Side-chain replacements in a minibinder against a CENP-V/GFA domain-containing protein

The target was a CENP-V/GFA domain-containing protein from a Rhodospirillaceae bacterium.

Target sequence: MLEMHSGGCFCGAVRYSTKGQPARSAVCHCRYCQLRTGTAFGISVYFSEDQVTFNNSVCDTFSYNTESGNTATLSRCITCGTTVSWRISIEALSDLVGIAGGTFDPPTFWYDLGREAFTRSKADFCQIVAPESYEDSPIYNPVKRDDGHLKGGI

Starting minibinder sequence: PSSGEELPPEEIARRAAAKAEELKGKVRELLEAGVPAEEAKDRLILEVEPFVKELVPNNASKRSDIAHLLSKEVKKYIKEEEARLGGQ

The predicted pose of the binder on its target:
Amino acid sequence: MLEMHSGGCFCGAVRYSTKGQPARSAVCHCRYCQLRTGTAFGISVYFSEDQVTFNNSVCDTFSYNTESGNTATLSRCITCGTTVSWRISIEALSDLVGIAGGTFDPPTFWYDLGREAFTRSKADFCQIVAPESYEDSPIYNPVKRDDGHLKGGI
Amino acid sequence: PSSGEELPPEEIARRAAAKAEELKGKVRELLEAGVPAEEAKDRLILEVEPFVKELVPNNASKRSDIAHLLSKEVKKYIKEEEARLGGQ
Repeated sequence: MLEMHSGGCFCGAVRYSTKGQPARSAVCHCRYCQLRTGTAFGISVYFSEDQVTFNNSVCDTFSYNTESGNTATLSRCITCGTTVSWRISIEALSDLVGIAGGTFDPPTFWYDLGREAFTRSKADFCQIVAPESYEDSPIYNPVKRDDGHLKGGI
Repeated sequence: PSSGEELPPEEIARRAAAKAEELKGKVRELLEAGVPAEEAKDRLILEVEPFVKELVPNNASKRSDIAHLLSKEVKKYIKEEEARLGGQ
């Protein structure tokens, strides 16, 4: 049997389940991830669509474009605001659903972390254990100014 | 995959390609035997997990990359075989 995991938002209105291992998993230090979480980095866990099932969940969406030309669309619980999942236009990820890695029910971090990205924006107090570490990205070529100038919408 | 040494990238690629061909044959066998497509998918993806663990024991990023590619191949082979059987 493929390994099954569940998770969701803070208030429980949004629930999901996953089947099998993620296609990718990363810590991302970019400013977009810092702003969406209000923390030093985001944890992105990507699955194929057929690996993820959402309950009849009520989310709103927030979309933005990056200076590198990618579009991200975040899904967040309309009740408690937790961002649970997203889609992003980066070619290598465009067929995948992103899950916020801290939203799984315990054992929350059951997945193996594959990489650390955008260390050019990493807070000095962070130290991430991952087999691969990238100053920007292994899967696309961001412009050097993309995330480094982001001041909440500016 | 013996103690501590990683295979060269070319050998990893060769073994992954050979596994993809093996999986293609198994897709055909399972669907022709009447196994539902979703069940066949899950059974074959489950075979991929120990294979990539043995192939790349020390790098979770490389393991998941290869596993994802092989899983996409399984899904592709299933769609192709369904079309072949339904188009006969």

Every structure and outcome described here was a computer prediction, not a laboratory measurement.

The starting design served as the first template, the design on which a mutant was built and against which it was judged. The replacement N59Y changed a binder loop residue, Asn59, that lay against target Pro131 and hydrogen-bonded to target Glu132. This mutant was predicted to bind far less tightly than the template. It could not be placed reliably on the target, perhaps because a bulky ring could not reproduce the short amide's hydrogen bond.

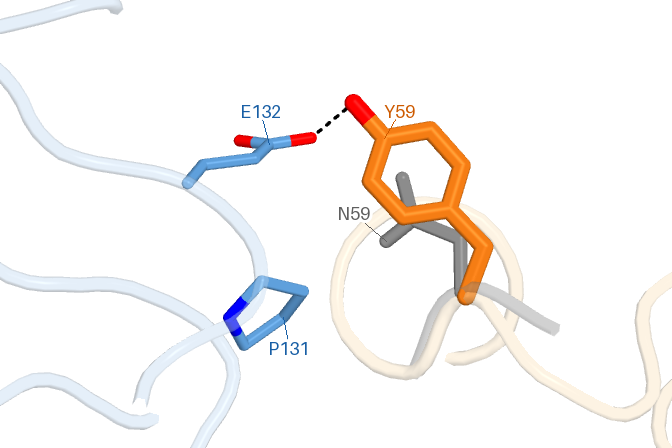
N59Y beside target Pro131 and Glu132, with the old side chain in gray, the new one in orange and target residues in blue. In every panel, a dashed line is a polar contact in that particular model; only those that persist from model to model count as bonds in the text.

S61Q lengthened Ser61 in binder helix 3, which touched target Gly114 and Glu132 and hydrogen-bonded to Arg115 and Glu132. Bearing this replacement, the binder was expected to bind much less strongly. No dependable binding arrangement emerged. Glutamine can also form hydrogen bonds, so lack of room was a likelier cause than polarity.

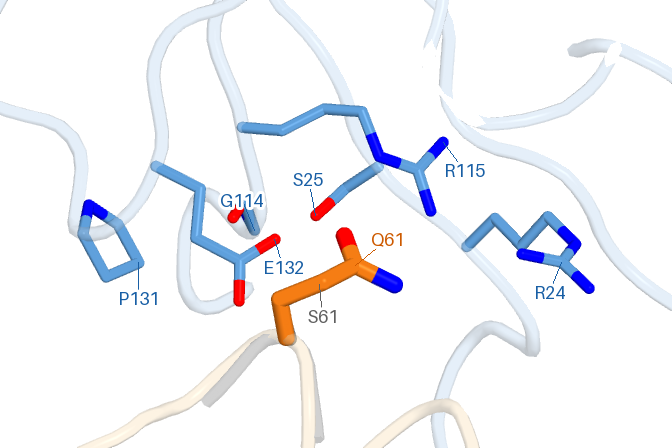
S61Q with target Arg24, Gly114, Arg115 and Glu132.

D42L replaced Asp42 in binder helix 2, which rested on target Leu2 and Lys19 and formed a salt bridge with the lysine. The computed outcome was strongly negative for binding. The position of the binder became uncertain. Leucine has roughly the shape of aspartate without its charge, which suggested that pairing with Lys19 mattered more than extra hydrophobic surface near Leu2.

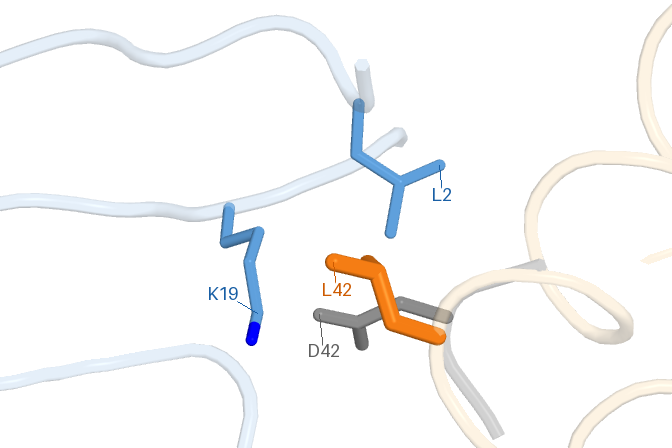
D42L, laid onto the template's pose, with target Leu2 and Lys19.

K62A shortened Lys62 in binder helix 3, which only grazed target Glu132. Relative to the template, the mutant was predicted to bind far worse, and it gave no trustworthy complex. So faint a contact did not explain so large a loss, although the lysine may have supplied a longer-range attraction to the glutamate.

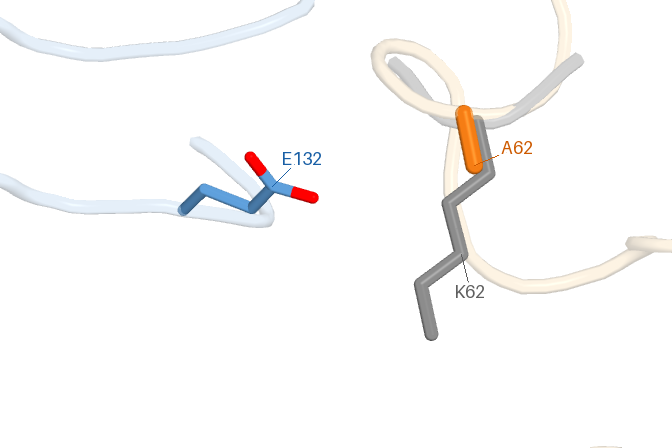
K62A with target Glu132.

H68M put a flexible, nonpolar chain in place of His68, which sat against target Ala23 from binder helix 3. In silico, affinity declined steeply relative to the template. With no reliable placement, there were no new contacts to interpret. The flat shape of the histidine ring, its polar nitrogens, or both may have been needed.

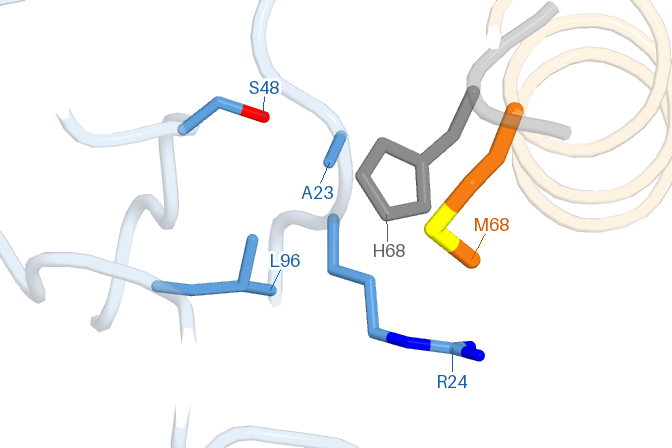
H68M with target Ala23, Arg24, Ser48 and Leu96.

H68Q exchanged the same histidine, next to target Ala23, for a polar amide. This mutant was predicted to bind far less tightly than the template, and again the complex was poorly defined. Because glutamine can mimic some of histidine's hydrogen bonding, polarity alone seemed insufficient, and the ring looked important. The starting design remained the template.

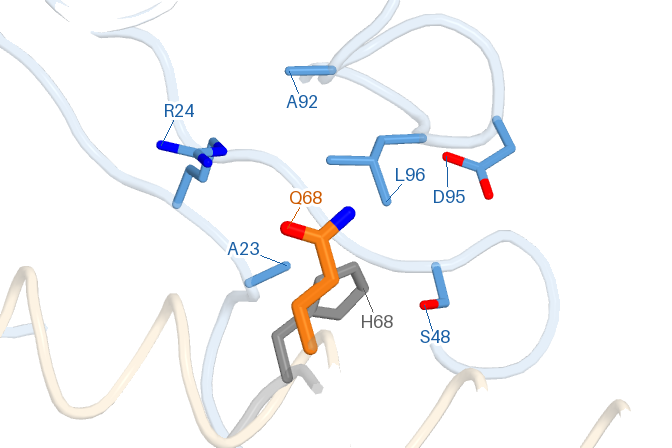
H68Q with target Ala23, Arg24, Ser48 and Leu96.

L46F enlarged Leu46 in binder helix 2, which leaned on target Met1 and Leu2. With this replacement, the binder was modelled as binding more strongly. Phe46 met the same residues, so the gain probably came from a broad aromatic face covering their hydrophobic side chains more fully. The L46F mutant became the template.

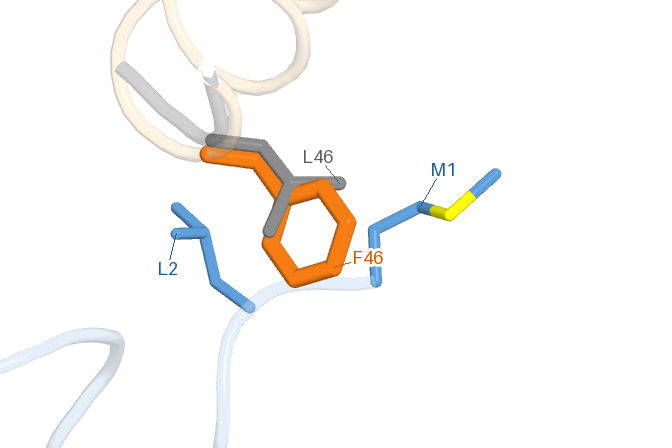
L46F with target Met1 and Leu2.

F46Y added a hydroxyl to the binder ring that now lay on target Met1 and Leu2. Computed against the template, the outcome was essentially flat for binding. Tyr46 kept the same partners, suggesting that the ring did the work and the hydroxyl added little. The template kept Phe46.

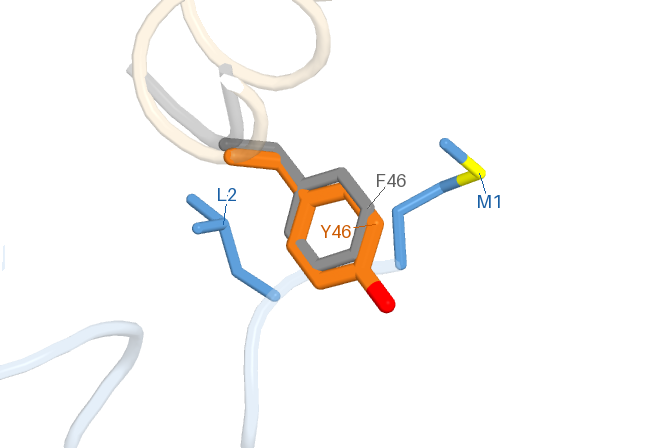
F46Y with target Met1 and Leu2.

A67Y replaced Ala67 in binder helix 3, which had no consistent contact with the target. Relative to the template, the mutant was predicted to bind better. Tyr67 lay against target Gln21 and hydrogen-bonded to its backbone. Tyrosine apparently spanned a gap that alanine could not, adding both contact surface and a polar anchor. A67Y joined L46F in the template.

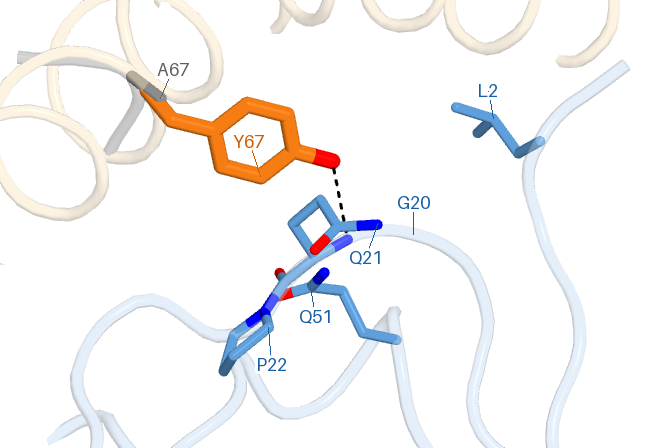
A67Y with target Gly20, Gln21 and Pro22.

E38K reversed the charge of Glu38 in binder helix 2, a salt-bridge partner of target Lys19. In silico, affinity fell far below that of the template. The new lysine sat close to Lys19, so an attraction had probably become a repulsion. Together with D42L, this pointed to a need for negative charge around that target lysine.

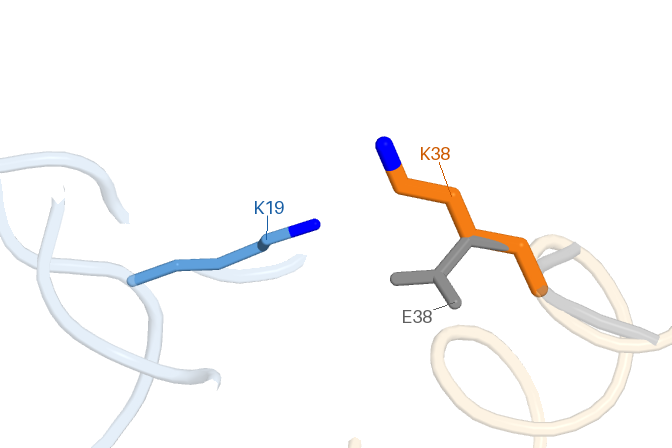
E38K with target Lys19.

S64V altered Ser64 in binder helix 3, which just brushed target Pro22 and Ala23. This mutant was predicted to bind much less tightly than the template, and no convincing complex was found. Valine is nonpolar and branches right beside the backbone, which may have crowded a close approach to the target or strained the helix.

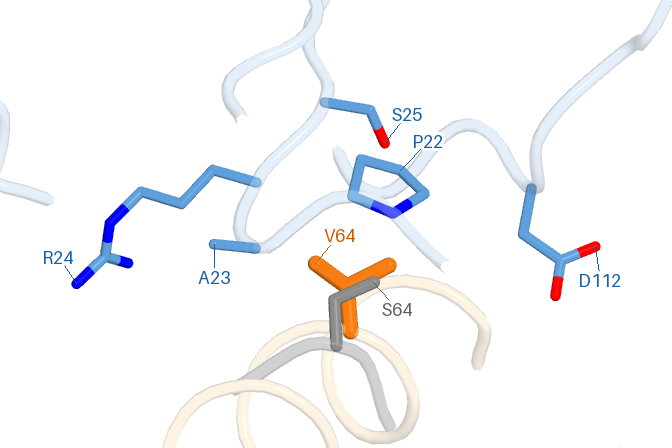
S64V with target Pro22, Ala23 and Arg24.

Y67G removed the side chain of binder Tyr67, which had rested on target Gln21 and bonded to its backbone. Bearing glycine here, the binder was expected to bind less strongly. Position 67 lost its hold on the target. Elsewhere, binder Asn59 settled against target Glu132 and binder Lys72 formed a salt bridge with target Asp95, but these gains apparently did not make up for the tyrosine.

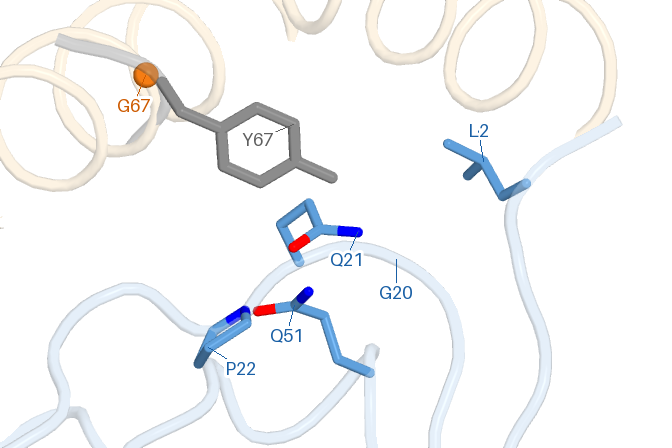
Y67G with target Gly20, Gln21 and Pro22.

H68W placed a larger ring system where binder His68 met target Ala23. The computed outcome was negative for binding. Trp68 kept the Ala23 contact and also reached target Leu96, so touching more of the target was no guarantee of a gain. The loss was milder than those of methionine and glutamine on the earlier template, consistent with a site that preferred a ring, ideally a small one.

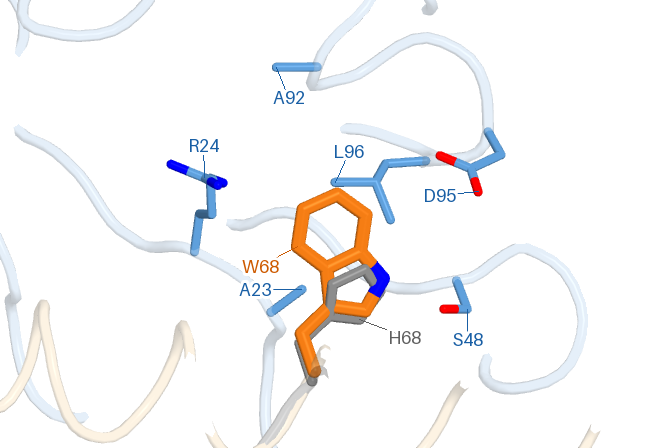
H68W with target Ala23, Asp95 and Leu96.

S64T added a methyl group to binder Ser64, at its light contact with target Pro22 and Ala23. Relative to the template, the mutant was predicted to bind worse. Thr64 skimmed those residues and target Arg24 without engaging any firmly. Threonine branches like valine but keeps a hydroxyl, so its smaller penalty suggested that branching was unwelcome and that the hydroxyl softened the cost.

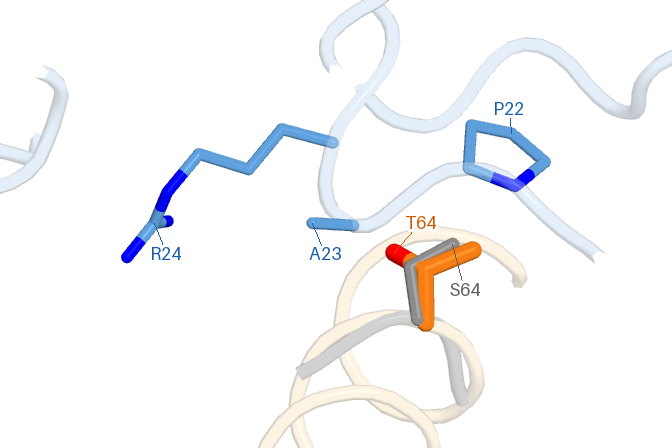
S64T with target Pro22, Ala23 and Arg24.

Y67T swapped binder Tyr67, the partner of target Gln21, for a short residue that also carried a hydroxyl. In silico, affinity dropped sharply from the template's level. Thr67 made no lasting target contact, presumably because it could not reach. The contacts did not show why it fared worse than glycine. The template still carried only L46F and A67Y.

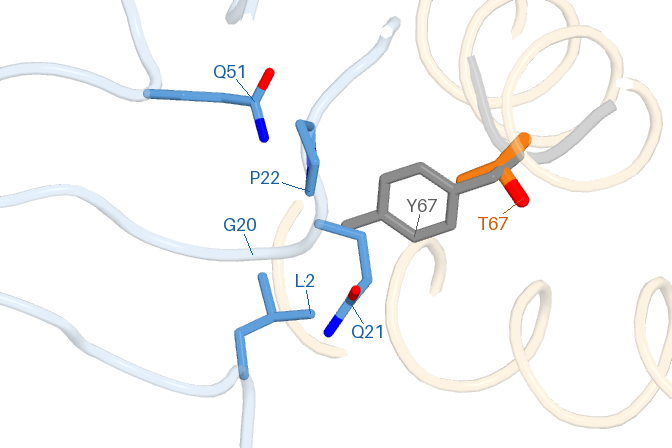
Y67T with target Gly20, Gln21 and Pro22.

S61G removed the side chain of binder Ser61, which lay against target Gly114 and Glu132 and hydrogen-bonded to Arg115 and Glu132. This mutant was predicted to bind more tightly than the template. Gly61 made only glancing contact with target Gly114, Arg115 and Pro131, while binder Asn59 now rested against Glu132. Read alongside S61Q, this suggested a cramped spot where freeing space was worth more than serine's hydrogen bonds. S61G was carried into the template.

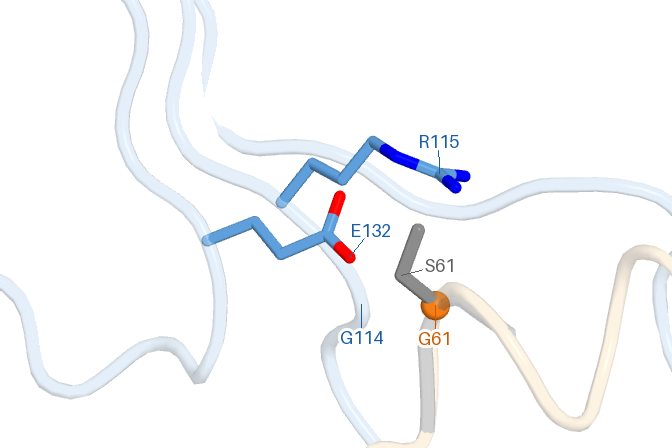
S61G with target Gly114, Arg115 and Glu132.

A60I enlarged Ala60 in binder helix 3, which sat against target Asp112. With this replacement, the binder was modelled as binding far less strongly. Ile60 touched target Gly114 as well as Asp112, and binder Lys72 paired with target Asp95, but binder Asn59 lost its contact with target Pro131. The added bulk may have levered the neighboring binder loop out of place. Ala60 was retained.

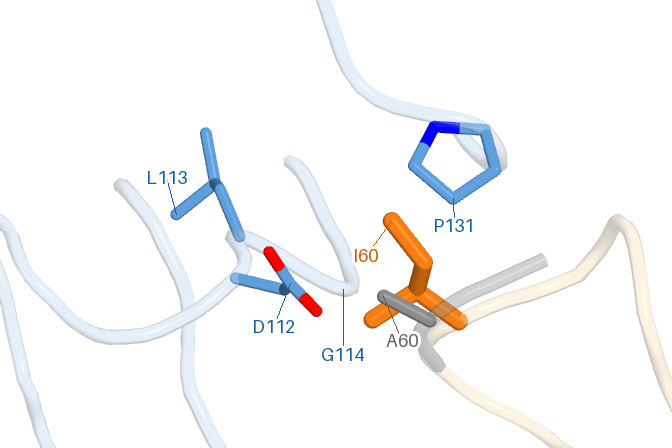
A60I with target Asp112, Leu113, Gly114 and Pro131.

The best design overall combined L46F, S61G and A67Y. It was predicted to bind far better than the starting design, and its interface was modelled with confidence.

Final minibinder sequence: PSSGEELPPEEIARRAAAKAEELKGKVRELLEAGVPAEEAKDRLIFEVEPFVKELVPNNAGKRSDIYHLLSKEVKKYIKEEEARLGGQ

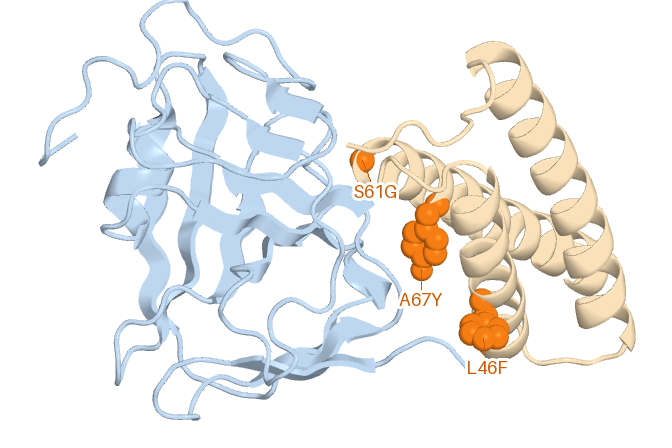
The whole final complex, with the target in pale blue, the binder in pale orange and the side chains that differ from the start as orange spheres.

On binder helix 2, the predictions favored an aromatic ring at position 46, either phenylalanine or tyrosine, over target Met1 and Leu2, and acidic residues at 38 and 42 facing target Lys19. On helix 3, they favored tyrosine at 67 to reach target Gln21 and histidine at 68 against target Ala23. Small residues did best at the nearby positions, with alanine at 60, glycine at 61 and serine at 64. The predictions also favored keeping binder Asn59 beside target Pro131 and Glu132, and keeping binder Lys62, whose role remained unclear.

The rest of the modelled interface included salt bridges from binder Lys41 and Lys75 to target Asp50, from binder Arg63 to target Asp112, and from binder Asp65 to target Arg24 and Arg115. Binder Ile45 lay on target Leu2, and binder Glu49 on target Gln21. None of these positions was varied, so their preferences remained untested.

The predictions argued against reversing the binder's charge at 38 or removing it at 42 or 62, adding bulk at 59, 60, 61 or 64, shortening Tyr67, and trading His68 for a flexible chain or a larger ring. They favored larger side chains only at 46 and 67, where a ring could cover a hydrophobic patch or reach the target's backbone.